# Shaping a nanobody against a cupin domain

The target is the quercetin 2,3-dioxygenase C-terminal cupin domain-containing protein of Pseudomonas sp. BAY1663, possibly just one domain of it. The site consists mostly of beta strands, with some adjoining loops.

Target sequence: MLGATVKAGETVEYRFCNRDRYGYLVLAKGQADVNGVSLNARDGAAIHGEQSIVVTATEDTELVLVDAAALH

Starting nanobody: QVQLVETGGGLVQAGGSLRLSCAASGNTSSIDRMGWYRQAPGKQRELVAAIRRSGTTYYADSVQGRFTISRDNAKNAVYLQMNSLTPEDTAVYFCNAVYASPLGLSRVPSYWGQGTQVTVSS

Here is the predicted structure of the unmutated complex.
Amino acid sequence: MLGATVKAGETVEYRFCNRDRYGYLVLAKGQADVNGVSLNARDGAAIHGEQSIVVTATEDTELVLVDAAALH
Amino acid sequence: QVQLVETGGGLVQAGGSLRLSCAASGNTSSIDRMGWYRQAPGKQRELVAAIRRSGTTYYADSVQGRFTISRDNAKNAVYLQMNSLTPEDTAVYFCNAVYASPLGLSRVPSYWGQGTQVTVSS
């Protein structure tokens, strides 16, 4: 589990080792664009099939991220 | 460093079209994502559209089907074709560029233009 604090206007990126991984991202506070999807505080996103997750904060934002293998 | 210059803003009647352009200069080889955000008076800045170097695109729901983002990697430029404009599209439009990062989580350099005004009258 990974966490980040992102100031408004700043960007963080999480790059997966491959496109078969799942990302689960939750905003604890703030507002951010996550791979083109706008999220607010306590919103979450499930991301799959992407090389990376790009988070551009539109307000001061705190997030947590889990990177998990696909289920068999 | 990356400098971003927006052009193509202006006044247009509802139902009309505009094409925004953003040219990047400086250390552009590391740029992965480019895109457009907008901010109307009294509102928070919001994503309009973004495109990766690979060509993968993302659009806000409010512009899907009306706006098209495209990219010329050789010119380090991104374009936003805006069709079927309505007064609700009135805003300052900002170009944004984001560097690629290594594996895992990192803060990445990102850059913003000064913005270009788009005004849609009825």

Residues are numbered sequentially along each chain, without an antibody numbering scheme. All structures and binding changes here are computed, and none is confirmed by measurement. Each trial is compared with the parent sequence, the best design up to that point.

## Trial 1: Pro102→Phe + Ser110→Arg

Problem: If we introduce Pro102→Phe + Ser110→Arg in CDR3, does predicted binding go down?

Solution: Yes, it drops. In the parent, Pro102 grazes target Arg15, and Ser110 brushes target Gly9, Glu10 and Thr11. The variant has no reliable pose. Both new side chains are bulkier and may crowd the interface, but neither can be blamed alone.

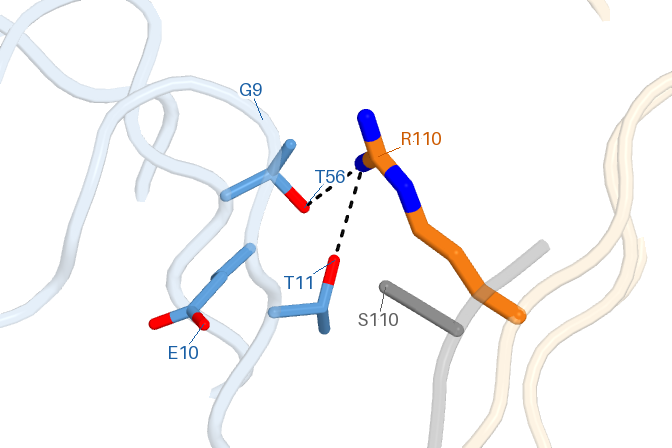
Ser110→Arg near target Gly9, Glu10, Thr11 and Thr56, with the old side chain gray, the new one orange and target residues blue. Each close-up shows one of several predicted models, with close polar atoms joined by dashes; the text goes by what most predictions agree on, which may be fewer bonds.

## Trial 2: Leu103→Glu + Ser110→Asn

Problem: What happens to binding with Leu103→Glu + Ser110→Asn in CDR3?

Solution: It is predicted to weaken. The parent's Leu103 rests against target Cys17, while Ser110 lies lightly beside target Thr11. No dependable pose emerges for the variant. Putting a charge at a hydrophobic contact may be costly, though Asn110 could also contribute.

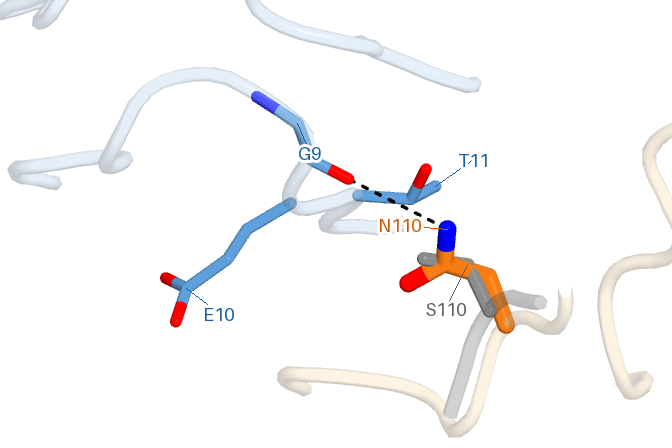
Ser110→Asn beside target Gly9, Glu10 and Thr11.

## Trial 3: Tyr59→Leu + Ser106→Gly

Problem: Does Tyr59→Leu + Ser106→Gly improve binding, or is it a liability?

Solution: It is a predicted liability. In the parent, CDR2's Tyr59 skims target Gly36, and CDR3's Ser106 hydrogen-bonds backbone to backbone with target Glu13. The variant's placement is uncertain. Glycine's flexibility might loosen that pairing, but Leu59 may share the responsibility.

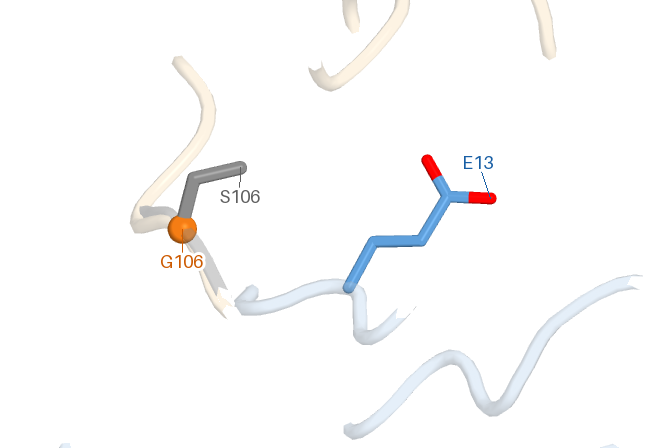
Ser106→Gly beside target Glu13.

## Trial 4: Tyr58→Glu + Ser110→Thr

Problem: With Tyr58→Glu + Ser110→Thr, would the binder hold the target more firmly?

Solution: Yes, more firmly, by prediction. In CDR3, Thr110 hydrogen-bonds to target Thr11 and nestles against it, where serine made only glancing contact. Threonine keeps the hydroxyl, adds a methyl group and suits extended backbones. In CDR2, Glu58 gives up most of tyrosine's packing against target Asn35 and Gly36.

Elsewhere, binder Gln44 gains contact with target Gln31, and binder Asp32 leaves the like-charged target Glu13. Target Asp33 loses its salt bridge to binder Arg33 and its hydrogen bond to binder Tyr37. Thr110 plausibly helps, although its effect is not isolated. Both replacements carry forward.

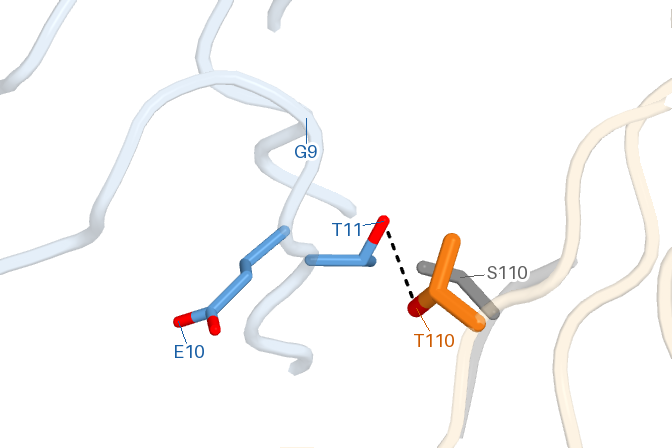
Ser110→Thr beside target Gly9, Glu10 and Thr11.

## Trial 5: Arg53→Ser + Ser106→Asn

Problem: If Arg53→Ser + Ser106→Asn were built, would it beat the parent sequence at binding?

Solution: Most likely yes, as modelled. Neither residue at CDR2 position 53 touches the target steadily, and CDR3's Asn106 keeps serine's backbone bond to target Glu13.

Target Asp33 regains its bonds to binder Arg33 and Tyr37, while binder Asp32 again approaches target Glu13. Binder Tyr37 loses a hydrogen bond to target Thr56, and binder Gln44 its packing against target Gln31. The benefit may therefore be indirect. Both replacements carry forward.

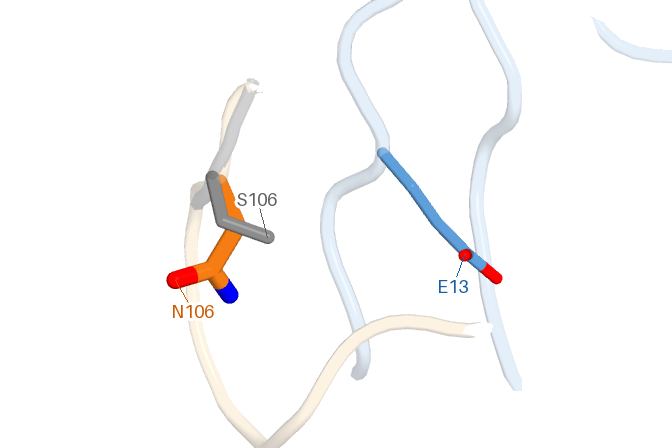
Ser106→Asn beside target Glu13.

## Trial 6: Asn106→Ser

Problem: If we introduce Asn106→Ser in CDR3, does predicted binding go down?

Solution: Yes, it drops. The backbone bond to target Glu13 survives, but binder Arg52 loses a hydrogen bond to target Asn35, and binder Ser101 loses its backbone bond to target Glu13. Binder Gln44 regains packing against target Gln31, and binder Asp32 moves away from target Glu13, apparently without compensating.

Because Ser53 remains, this reversal isolates a preference for Asn106, which may help set the loop's shape.

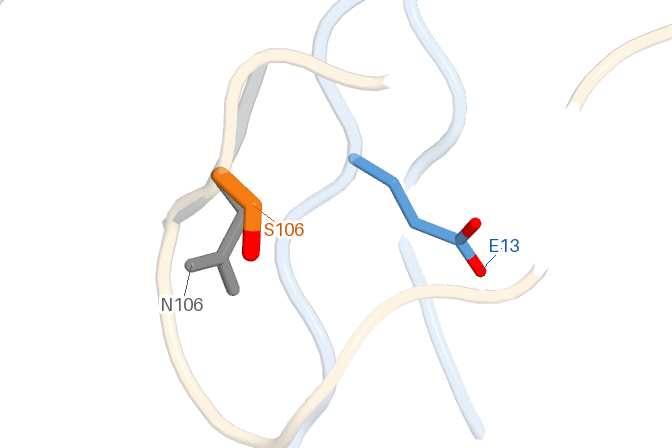
Asn106→Ser beside target Glu13.

## Trial 7: Thr110→Asp

Problem: What happens to binding with Thr110→Asp in CDR3?

Solution: It is predicted to weaken sharply. The parent's Thr110 packs against target Thr11 and hydrogen-bonds to it, including to its backbone. With aspartate there is no trustworthy pose. It lacks the hydroxyl donor and methyl group, and its charge may be unwelcome near target Glu10.

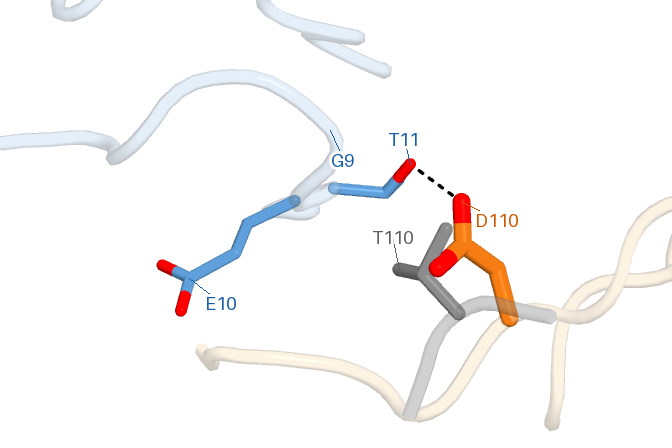
Thr110→Asp beside target Gly9, Glu10 and Thr11.

## Trial 8: Ser101→Asp + Pro102→Leu

Problem: Does Ser101→Asp + Pro102→Leu in CDR3 improve binding, or is it a liability?

Solution: It is a large predicted liability. The parent's Ser101 bonds through its backbone to target Glu13 and Arg15, and its side chain also bonds to and presses against Glu13. Pro102 only grazes target Arg15. The variant cannot be placed reliably. Aspartate may repel target Glu13, and losing proline may relax the turn, but the effects are inseparable here.

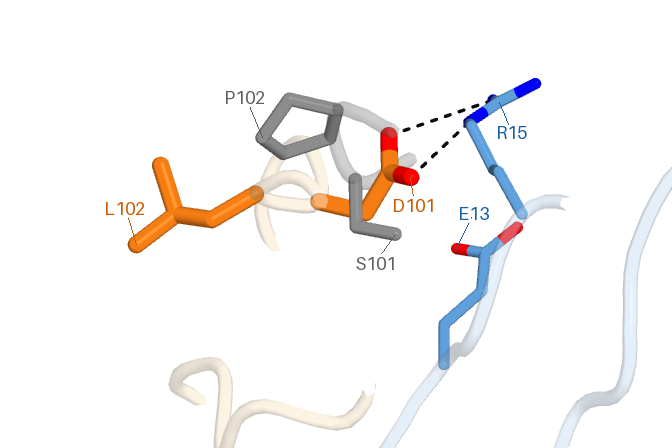
Ser101→Asp + Pro102→Leu near target Glu13 and Arg15.

## Trial 9: Gly104→Val + Val108→Asn

Problem: With Gly104→Val + Val108→Asn in CDR3, would the binder hold the target more firmly?

Solution: No, far less firmly, by prediction. In the parent, Gly104 pairs its backbone with that of target Arg15, while Val108 does so with target Thr11 and also packs against it. The variant has no convincing pose. Valine may not tolerate glycine's backbone geometry, and asparagine suits a strand less well than valine. Either could disrupt the pairing.

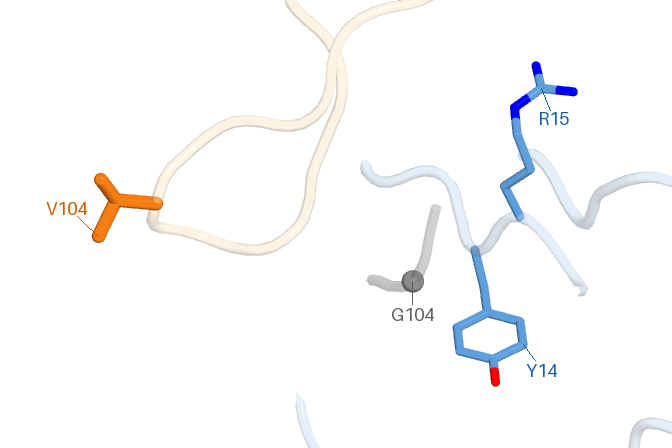
Gly104→Val near target Tyr14 and Arg15, with the variant laid onto the parent's pose.

## Trial 10: Arg33→Ile

Problem: If Arg33→Ile were built in CDR1, would it beat the parent sequence at binding?

Solution: Probably not; it is predicted to fall far short. Binder Arg33 forms a salt bridge with target Asp33 and lies against target Val54. The isoleucine variant yields no reliable pose. Isoleucine offers hydrophobic surface but neither charge nor reach, which suggests that both matter here.

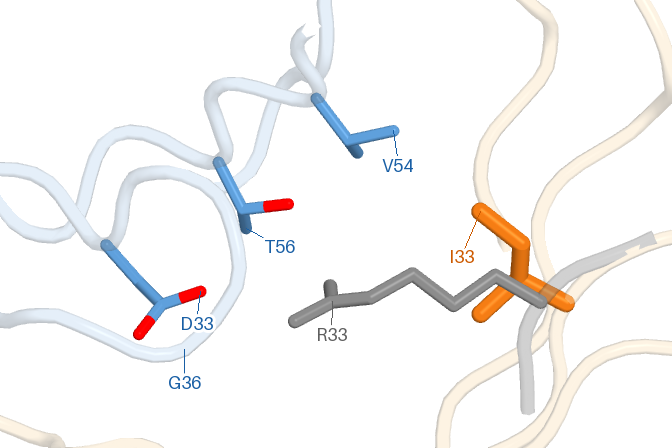
Arg33→Ile near target Asp33, Gly36, Val54 and Thr56.

## Trial 11: Ser101→Gly

Problem: If we introduce Ser101→Gly in CDR3, does predicted binding go down?

Solution: No, it goes up greatly. Gly101 keeps the backbone bonds to target Glu13 and Arg15 while giving up serine's side-chain bond and packing with Glu13. Binder Val108 now packs against target Glu13, and binder Arg107 loses its packing against target Val12.

Removing the side chain may let the loop settle more comfortably, a benefit that seems to outweigh a hydrogen bond. Gly101 carries forward.

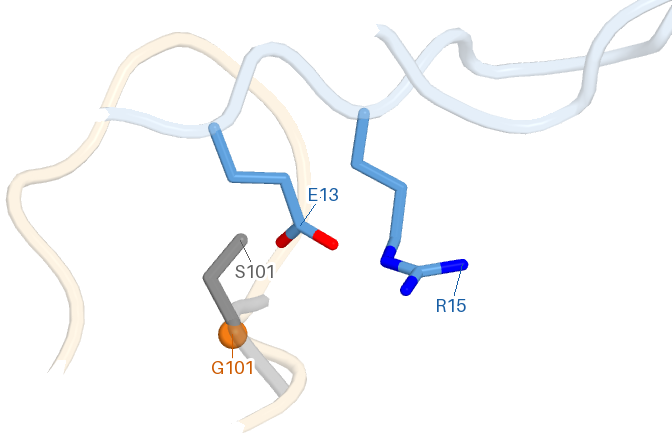
Ser101→Gly beside target Glu13 and Arg15.

## Trial 12: Arg52→Ser + Arg107→Gly

Problem: What happens to binding with Arg52→Ser + Arg107→Gly?

Solution: It is predicted to get much weaker. In the parent, CDR2's Arg52 hydrogen-bonds to target Asn35 and Ser52, and CDR3's Arg107 reaches the backbone of target Thr5. The variant's pose is unresolved. Such short replacements probably cannot span these gaps, though the cost of each is unknown.

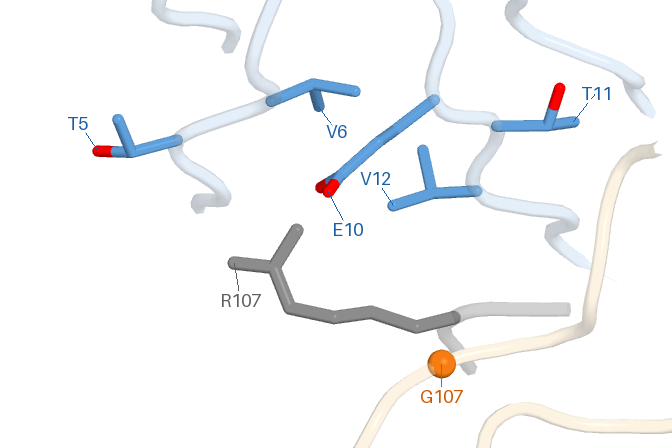
Arg107→Gly near target Thr5, Val6 and Val12, with the variant laid onto the parent's pose.

## Trial 13: Gly101→Thr

Problem: Does Gly101→Thr in CDR3 improve binding, or is it a liability?

Solution: It is a major predicted liability. Thr101 keeps the backbone bonds to target Glu13 and Arg15 and even adds a side-chain bond to Glu13, while binder Tyr37 loses packing against target Asp33. These contacts hardly explain so large a drop. The branched side chain may strain a turn that prefers glycine.

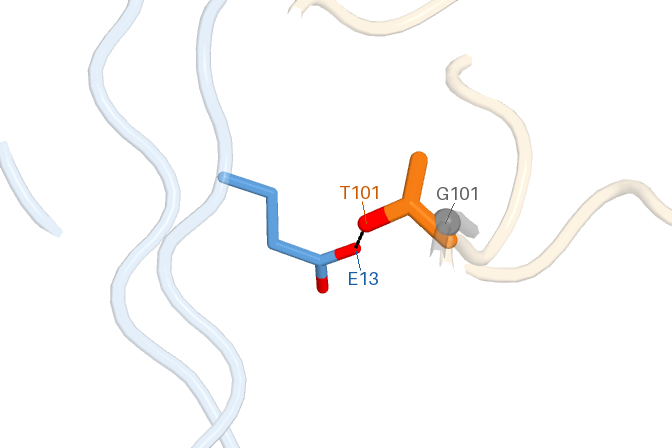
Gly101→Thr beside target Glu13.

## Trial 14: Gly101→Asn

Problem: With Gly101→Asn in CDR3, would the binder hold the target more firmly?

Solution: No, it is expected to hold much less firmly. Glycine's backbone bonds to target Glu13 and Arg15 give way to an uncertain pose. Serine, threonine and asparagine all trail glycine, suggesting that this position has little room for a side chain.

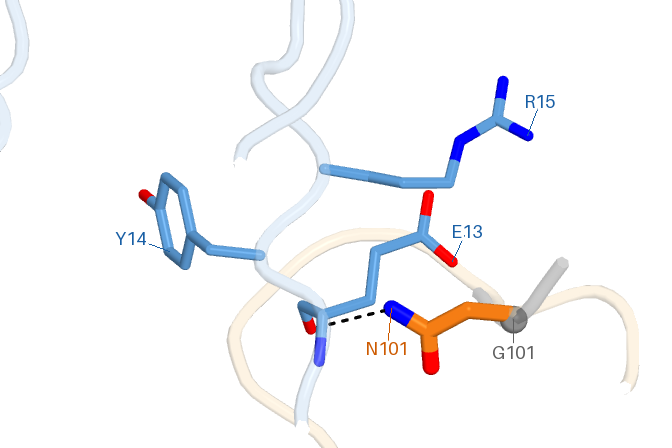
Gly101→Asn near target Glu13, Tyr14 and Arg15.

## Trial 15: Glu58→Ser + Leu103→Trp

Problem: If Glu58→Ser + Leu103→Trp were built, would it beat the parent sequence at binding?

Solution: Probably not; it is predicted to fall well short. In this parent, CDR2's Glu58 packs against target Asn35 and Gly36 and bonds to the Gly36 backbone. Serine retains only the Gly36 packing. In CDR3, Trp103 touches target Phe16 and Cys17, whereas leucine touches Arg15 and Cys17.

Binder Arg52 loses its bond to target Asn35 and approaches the like-charged target Arg15. Binder Arg33 and Tyr37 lose packing against target Val54 and Thr56, respectively. Either replacement could drive this rearrangement.

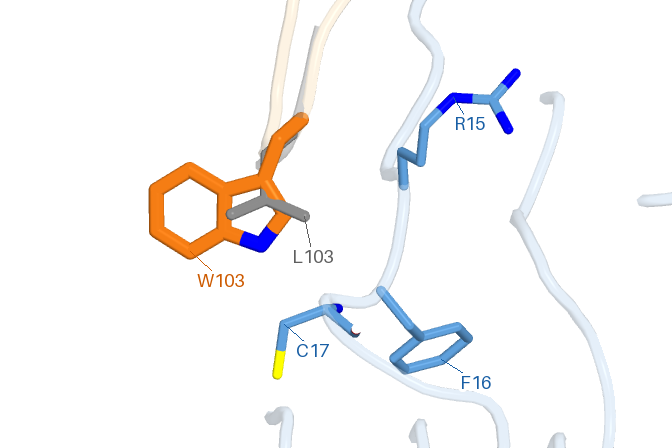
Leu103→Trp near target Arg15, Phe16 and Cys17.

## Trial 16: Tyr59→Phe

Problem: If we introduce Tyr59→Phe in CDR2, does predicted binding go down?

Solution: No, it holds about steady. Both rings only skim target Gly36, so the hydroxyl seems dispensable. Binder Thr110 loses its bond to the backbone of target Thr11 at no evident cost. The parent sequence keeps Tyr59.

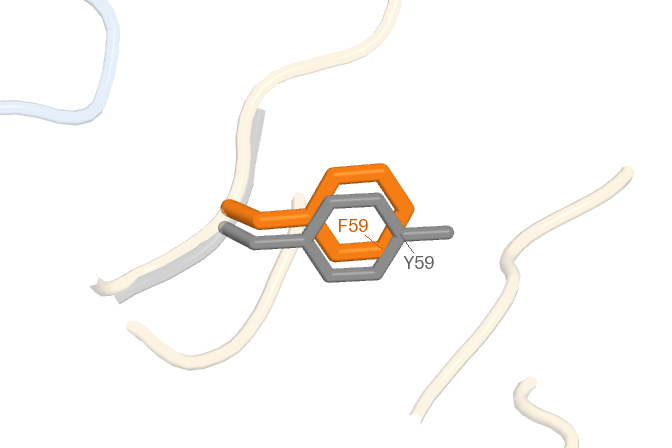
Tyr59→Phe, with no target residue close enough to be drawn.

## Trial 17: Val108→Tyr + Thr110→Val

Problem: What happens to binding with Val108→Tyr + Thr110→Val in CDR3?

Solution: It is predicted to weaken severely. The parent's Val108 pairs with the backbone of target Thr11 and packs against target Thr11 and Glu13, while Thr110 hydrogen-bonds to Thr11. No dependable pose emerges. Tyrosine may be too bulky, and valine mimics threonine's shape without its hydroxyl, so both are plausible causes.

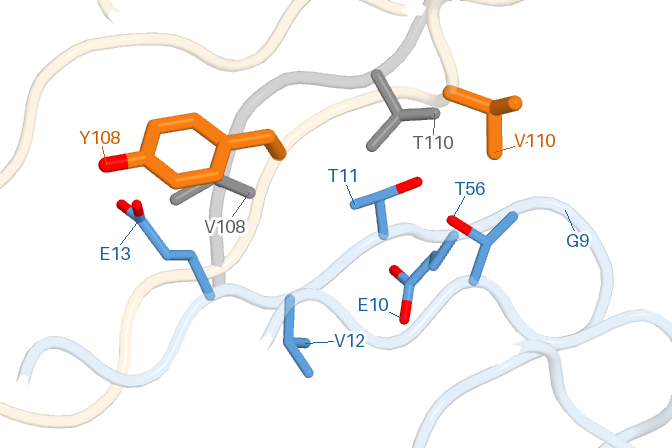
Val108→Tyr + Thr110→Val along target Gly9 to Glu13, near Thr56.

## The resulting design

The best design carries Arg53→Ser + Tyr58→Glu + Ser101→Gly + Ser106→Asn + Ser110→Thr. It is predicted to bind far better than the starting nanobody, with a confidently modelled interface.

Final sequence: QVQLVETGGGLVQAGGSLRLSCAASGNTSSIDRMGWYRQAPGKQRELVAAIRSSGTTEYADSVQGRFTISRDNAKNAVYLQMNSLTPEDTAVYFCNAVYAGPLGLNRVPTYWGQGTQVTVSS

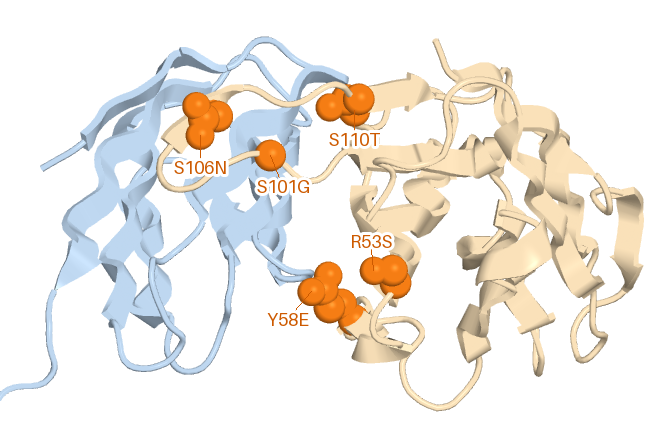
The whole final complex, with the target pale blue, the binder pale orange and the side chains that differ from the start as orange spheres.

## What this target wants from a binder

The predictions favor a CDR3 that runs like an extra strand along target Thr11 to Arg15, with backbone bonds from binder positions 101, 104, 106 and 108. Single replacements support glycine at 101, asparagine over serine at 106, and threonine over aspartate at 110. Paired replacements suggest, less firmly, keeping Pro102, Gly104, a medium hydrophobic residue at 103 and a compact one at 108.

Beyond that strand, the predictions favor a long, positive side chain at binder position 33, facing target Asp33. Binder Arg52, Glu58 and Arg107 supply far-reaching hydrogen bonds, though none is tested alone. Binder Leu105 and the framework's Tyr37, Gln44, Leu47 and Trp112 add packing and are never varied. Position 59 accepts tyrosine or phenylalanine.

The modelled results argue against a side chain at binder position 101, an acid at 110 and loss of Arg33, and more tentatively against added bulk along the paired strand. An extra hydrogen bond appears worthwhile only when the loop can comfortably accommodate it.